The target is the alpha fucosidase A-like C-terminal domain-containing protein of Spirosoma telluris.

Target sequence: MLLQSQGDAIELLPALPVDLPHGNIKGICARGGFVLNFNWKNDTLDRVEVTSKAGGVCRLQYHNKIIEINTVKGGTYYFDGMLKKV

Starting minibinder: DKKSSRYFEIDFEFYAKNKKELKKQMDKPIEIMKEYLKNKLSEEKAKKVIEFIKNIFSIIYQSFSSEYNDKDSPYIIDFRFIFELN

Predicted complex (target, then binder):
Amino acid sequence: MLLQSQGDAIELLPALPVDLPHGNIKGICARGGFVLNFNWKNDTLDRVEVTSKAGGVCRLQYHNKIIEINTVKGGTYYFDGMLKKV
Amino acid sequence: DKKSSRYFEIDFEFYAKNKKELKKQMDKPIEIMKEYLKNKLSEEKAKKVIEFIKNIFSIIYQSFSSEYNDKDSPYIIDFRFIFELN
Repeated sequence: MLLQSQGDAIELLPALPVDLPHGNIKGICARGGFVLNFNWKNDTLDRVEVTSKAGGVCRLQYHNKIIEINTVKGGTYYFDGMLKKV
Repeated sequence: DKKSSRYFEIDFEFYAKNKKELKKQMDKPIEIMKEYLKNKLSEEKAKKVIEFIKNIFSIIYQSFSSEYNDKDSPYIIDFRFIFELN
């Protein structure tokens, strides 16, 4: 096991249970002034929306993938389940 | 009957003036969810769902102080969770 501090990364769906194969979560306030809306289907992340209330760098993590997003105040950013910009 | 047992929607609302109070308020929804899941899932499966929700609450908990930086009050934090049980 490699344990490395990733700083302020927001981890999506850590240990999603198989008993919740589909879901939708809206309004999650995360560190740095980011508001997250996301959903999953068939146990897999489907869509992520990030709204940046304060601007700055947002780091998202899903499984072993980490991305950095340079945001402006009030901006909204959309990603698919592979954390690719849509 | 069987449709309702495989689908649930839970809204959370946290009202807190500081991190200590927020953490106390998070305990009550956890206990309510444990009781709700008691007759829906095996004990082992319910445990996994509860841990998943606790991870989400951890994200909210860690974001709390950044909300004060915007002068907007983080005293009311609304979430809407929609889950489908397997």

All structures and effects described here were predicted by computation, and none was measured.

## Step 1: Position 41

With p.Leu41Ala, predicted affinity fell. The binder's Leu41, in a loop, had rested against target Asp19, and alanine probably lacked the reach to do so. The variant could not be placed reliably on the target, and the starting design remained the baseline.

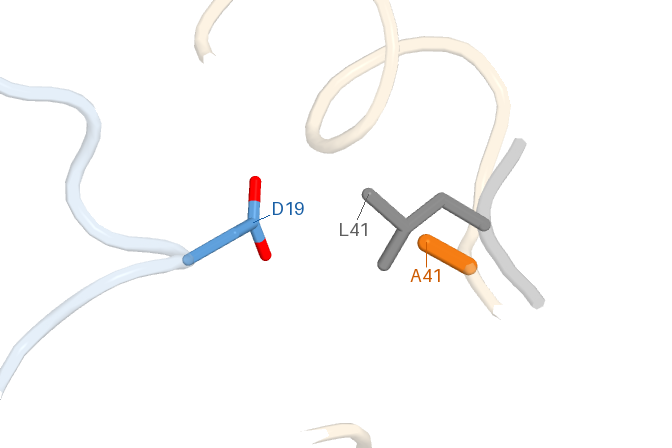
p.Leu41Ala overlaid on the earlier pose near target Asp19, with the old side chain gray, the new one orange and target residues blue. Dashes in these pictures mark polar contacts in a single prediction; the text goes by what most predictions agree on, which may be fewer bonds.

## Step 2: Positions 49, 66 and 82

The combination p.Val49Tyr + p.Ser66Tyr + p.Ile82Tyr was predicted to bind worse and was dropped. Val49, in the binder's second helix, had touched target Pro17 and Leu20; loop residue Ser66 had no consistent partner; and Ile82, in the second strand, had a backbone hydrogen bond with target Asn24. The bulky rings may have crowded the interface, but the new pose was uncertain and no single swap could be blamed.

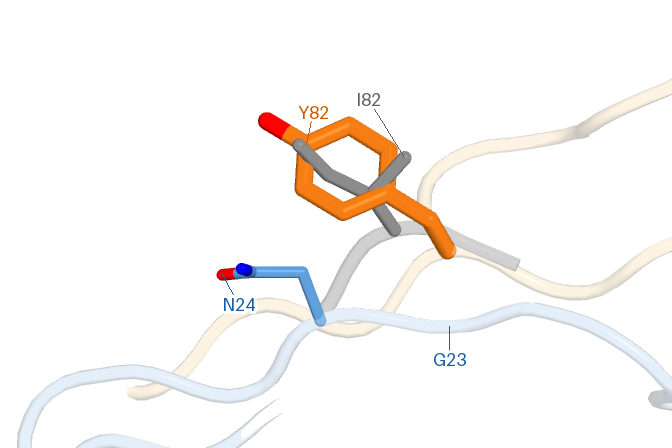
p.Ile82Tyr overlaid on the earlier pose, beside target Gly23 and Asn24.

## Step 3: Position 52

The modelled interaction got weaker with p.Phe52Met, which was not kept. From the second helix, Phe52 had nestled among target Leu13, Leu16, Pro17, Leu20 and Trp40. Flexible methionine presumably filled this hydrophobic pocket less well than a flat ring, although no dependable pose emerged.

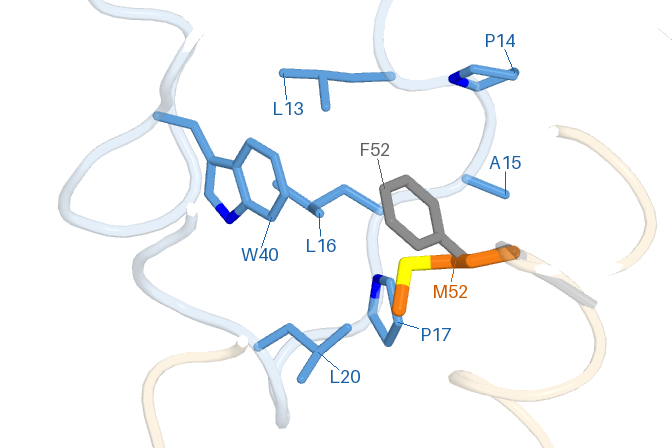
p.Phe52Met overlaid on the earlier pose, among target Leu13, Leu16, Pro17, Leu20 and Trp40.

## Step 4: Position 59

Predicted affinity was essentially unchanged by p.Ile59Phe, so the baseline stood. This helix residue had touched target Ala30, and the ring also reached Leu3 and Ile28. Binder Tyr7 gained target His22, but Val49 lost target Leu20 and Phe52 lost target Leu13, so gains and losses may have cancelled.

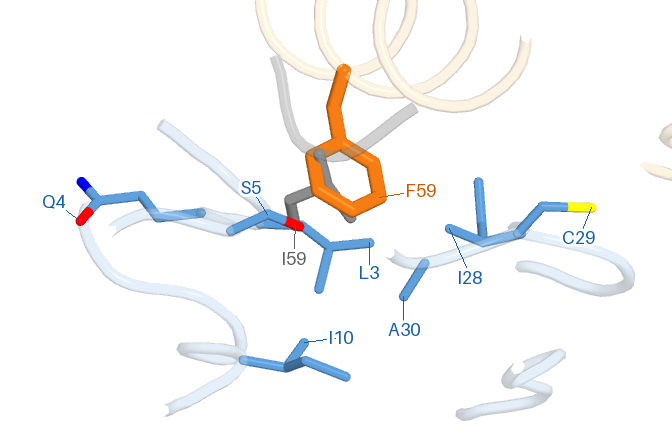
p.Ile59Phe with target Leu3, Ile10, Ile28 and Ala30.

## Step 5: Position 62

The p.Gln62Asp variant was expected to be a much stronger binder and became the baseline. Both the old and new helix side chains only grazed target Arg31, while binder Ile59 gained contact with target Ile28. A negative charge near arginine may have helped, but no salt bridge appeared, and the contacts hardly explained so large a gain.

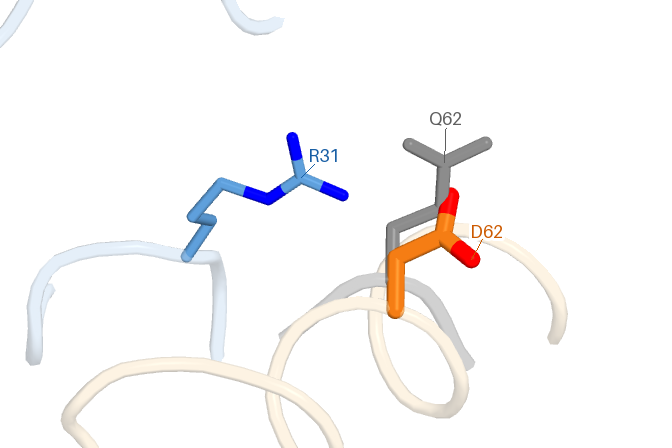
p.Gln62Asp beside target Arg31.

## Step 6: Position 52

Predicted affinity fell sharply with p.Phe52Leu, and the swap was discarded. No trustworthy pose was found. Leucine, like methionine, is hydrophobic but not aromatic, suggesting that the pocket by target Trp40 depended on the ring's size and shape.

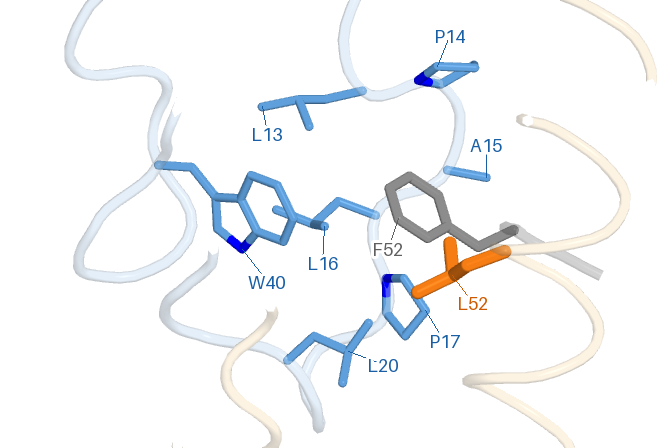
p.Phe52Leu overlaid on the earlier pose, among target Leu13, Leu16, Pro17, Leu20 and Trp40.

## Step 7: Position 67

The swap p.Glu67Asp left the modelled interaction about the same and was not adopted. It shortened a loop side chain while preserving its charge, and neither version held a lasting contact with the target.

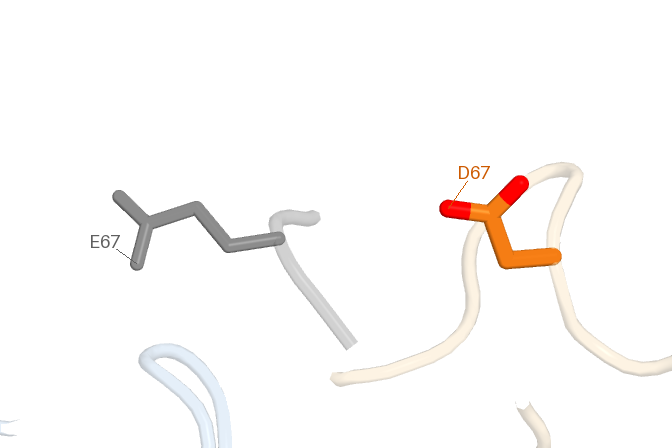
p.Glu67Asp, with the old binder overlaid on the new pose and no target residue close enough to draw.

## Step 8: Position 82

With p.Ile82Asp, the design was predicted to bind better and became the baseline. The strand kept its backbone hydrogen bond to target Asn24, and aspartate added a side-chain bond to that residue, which isoleucine cannot make. This polar match plausibly outweighed the lost contact between binder Phe52 and target Leu20.

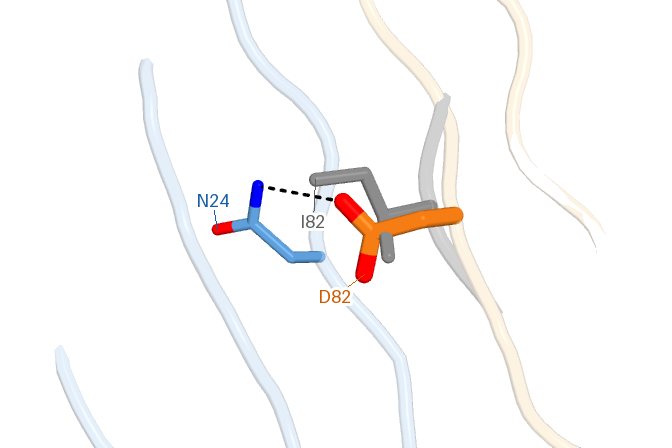
p.Ile82Asp beside target Asn24.

## Step 9: Positions 49, 59 and 79

Predicted affinity rose with p.Val49Ile + p.Ile59Leu + p.Phe79Ile, and all three were carried forward. In the helix, Ile49 kept target Leu20 but left Pro17, while Leu59 kept target Ile28 and traded Ala30 for Ile10. In the strand, Ile79 touched target Ile25, as phenylalanine had.

The pose shifted as well. Binder Phe52 regained target Leu20, Ile56 reached target Phe38, and Ile60 formed a backbone hydrogen bond with target Cys29. Binder Leu41 left target Asp19, and both Phe52 and Ile56 left target Ile25. Along the strand, Arg80 now paired with target Asn24 and Asp82 with target His22. The reshaped hydrophobic face may have seated the helix better, but no swap could be credited individually.

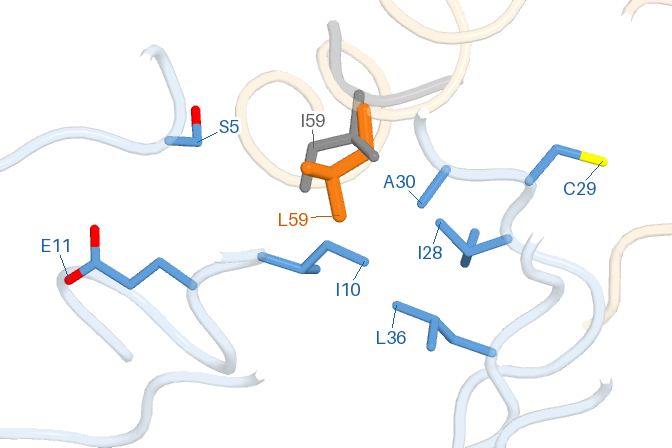
p.Ile59Leu with target Ile10, Ile28, Ala30 and Leu36.

## Step 10: Positions 63, 66 and 80

The modelled interaction became far weaker with p.Ser63Asn + p.Ser66Asn + p.Arg80Tyr, so the baseline stayed. Helix residue Ser63 had lain against target Cys29 and Ala30; asparagine kept only Ala30 and added a backbone bond to target Arg31. Position 66 still had no regular partner, and Tyr80 leaned on target Asn24 without the former backbone bond. Binder Phe52 lost target Leu13, and Ile56 exchanged target Ile28 and Phe38 for Ile25. This step alone could not apportion the damage.

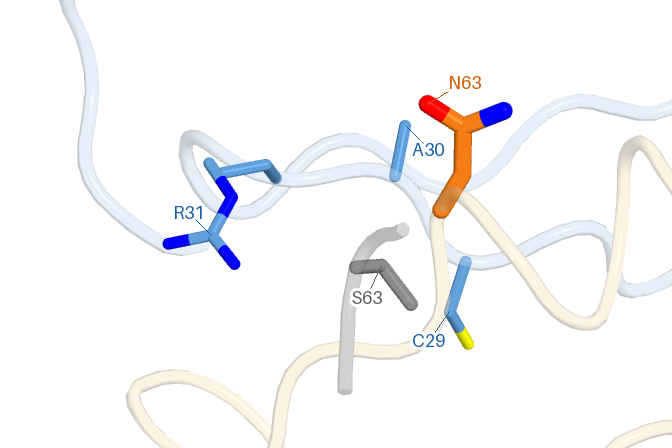
p.Ser63Asn beside target Cys29, Ala30 and Arg31.

## Step 11: Position 52

On the current baseline, p.Phe52Leu was predicted to bind far worse and was rejected. The binder took a different pose, with leucine touching only target Pro17 and Asp19. Losing target Leu13, Leu16, Leu20 and Trp40 supported the idea that the ring anchored the helix.

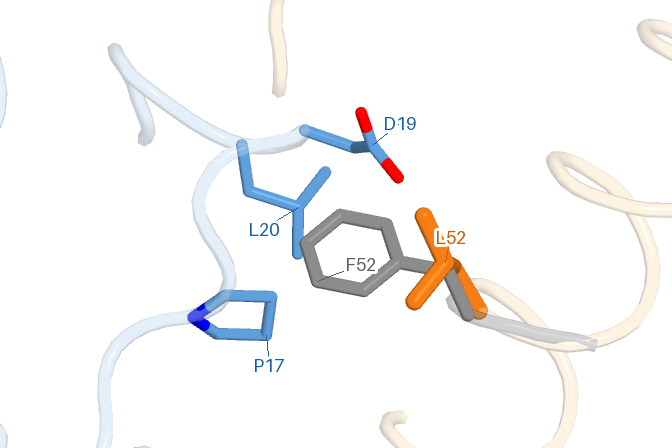
p.Phe52Leu near target Pro17, Asp19 and Leu20, with the old binder overlaid on the new pose.

## Step 12: Position 63

By itself, p.Ser63Asn lowered predicted affinity steeply and was set aside. Asparagine kept target Ala30 but lost Cys29, and the pose moved. Binder Ile56 left target Ile28 and Phe38 for Ile25, and Ile60 lost its bond to target Cys29. New contacts from binder Phe81 and Phe83 did not compensate. Serine's small size may have let the helix approach closely.

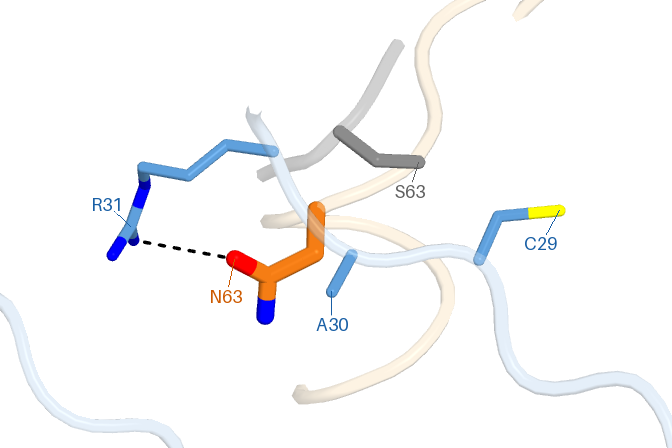
p.Ser63Asn next to target Cys29, Ala30 and Arg31.

## Step 13: Position 66

The single swap p.Ser66Asn was expected to give a much weaker binder and was not retained. Neither loop residue contacted the target consistently, so any effect was presumably indirect. Binder Tyr68 lost target Ala54, Ile56 moved from target Phe38 to Ile25, and Ser63 replaced Ile60 in bonding to the backbone of target Cys29.

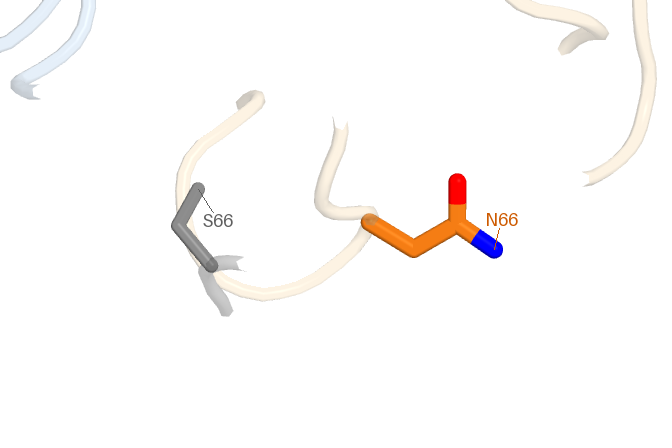
p.Ser66Asn, with the old binder overlaid on the new pose and no target residue within drawing range.

## Step 14: Position 56

A large fall in predicted affinity followed p.Ile56Glu, leaving the baseline in place. Helix residue Ile56 had sat against target Ile28 and Phe38. Burying a charge among such nonpolar side chains is costly, which likely accounted for the result, though the variant's pose was unresolved.

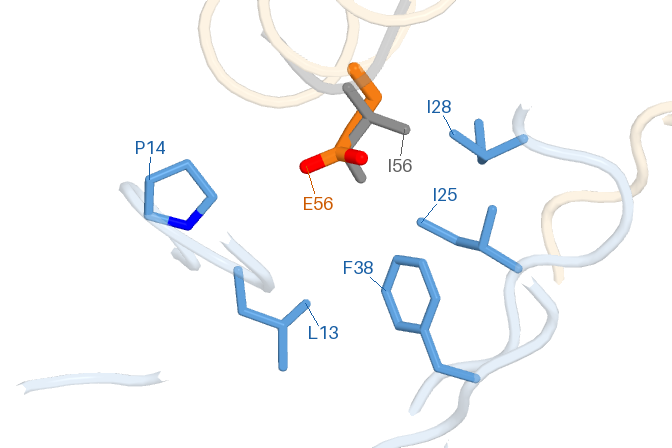
p.Ile56Glu with target Leu13, Pro14, Ile25, Ile28 and Phe38.

## Step 15: Position 70

With p.Asp70Asn, the design was predicted to bind much worse, and the swap was dropped. It removed a loop charge that had no stable target partner, so direct contacts offered no explanation. In the shifted pose, binder Ile56 left target Ile28 and Phe38 for Ile25, and Leu59 lost target Ile10, despite new hydrogen bonds from binder Ser63 and Ile76.

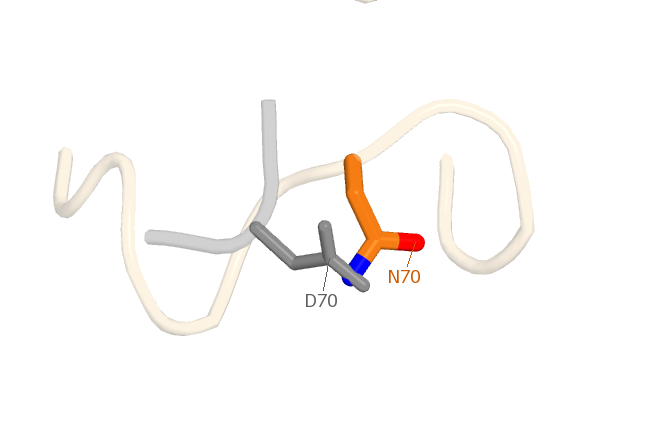
p.Asp70Asn, with the old binder overlaid on the new pose and no target residue near enough to show.

## Step 16: Position 67

Applied to this baseline, p.Glu67Asp made the modelled interaction far weaker and was not kept. The residue still had no steady partner, yet the pose shifted: binder Ile56 again traded target Phe38 for Ile25, while Ile60 and Asp78 lost backbone bonds to target Cys29 and Lys26, respectively. The same swap had been neutral in step 7, suggesting that the newer pose was easily disturbed.

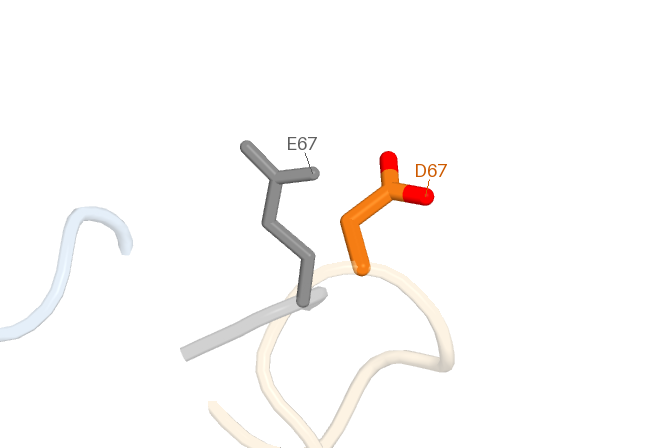
p.Glu67Asp, with no target residue close enough to draw.

## The resulting design

The best design came from step 9 and carried p.Val49Ile + p.Ile59Leu + p.Gln62Asp + p.Phe79Ile + p.Ile82Asp. Its interface was modelled with confidence, and it was predicted to bind far better than the starting design.

Final sequence: DKKSSRYFEIDFEFYAKNKKELKKQMDKPIEIMKEYLKNKLSEEKAKKIIEFIKNIFSLIYDSFSSEYNDKDSPYIIDIRFDFELN

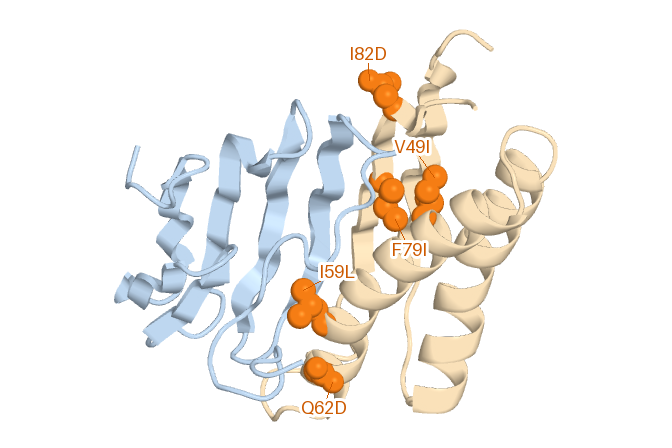
The whole final complex, with the target pale blue, the binder pale orange and side chains that differ from the start as orange spheres.

The predictions favored a hydrophobic helix face: an aromatic ring at binder position 52 in the pocket by target Trp40, with aliphatic residues at 49, 56, 59 and 60 covering target Leu20, Phe38, Ile10 and Ile28. They also favored a small serine at 63 against target Cys29 and Ala30, and aspartate at 62 and 82. Binder Asp78, Arg80, Asp82 and Glu84 paired through their backbones with target Lys26, Asn24, His22 and Asp19, while binder Lys45 formed a salt bridge with that aspartate.

The predictions argued against losing the ring at 52, placing a charge at 56 or enlarging 63. In the final pose, they also disfavored even conservative swaps at binder loop positions 66, 67 and 70, although these lay off the contact surface.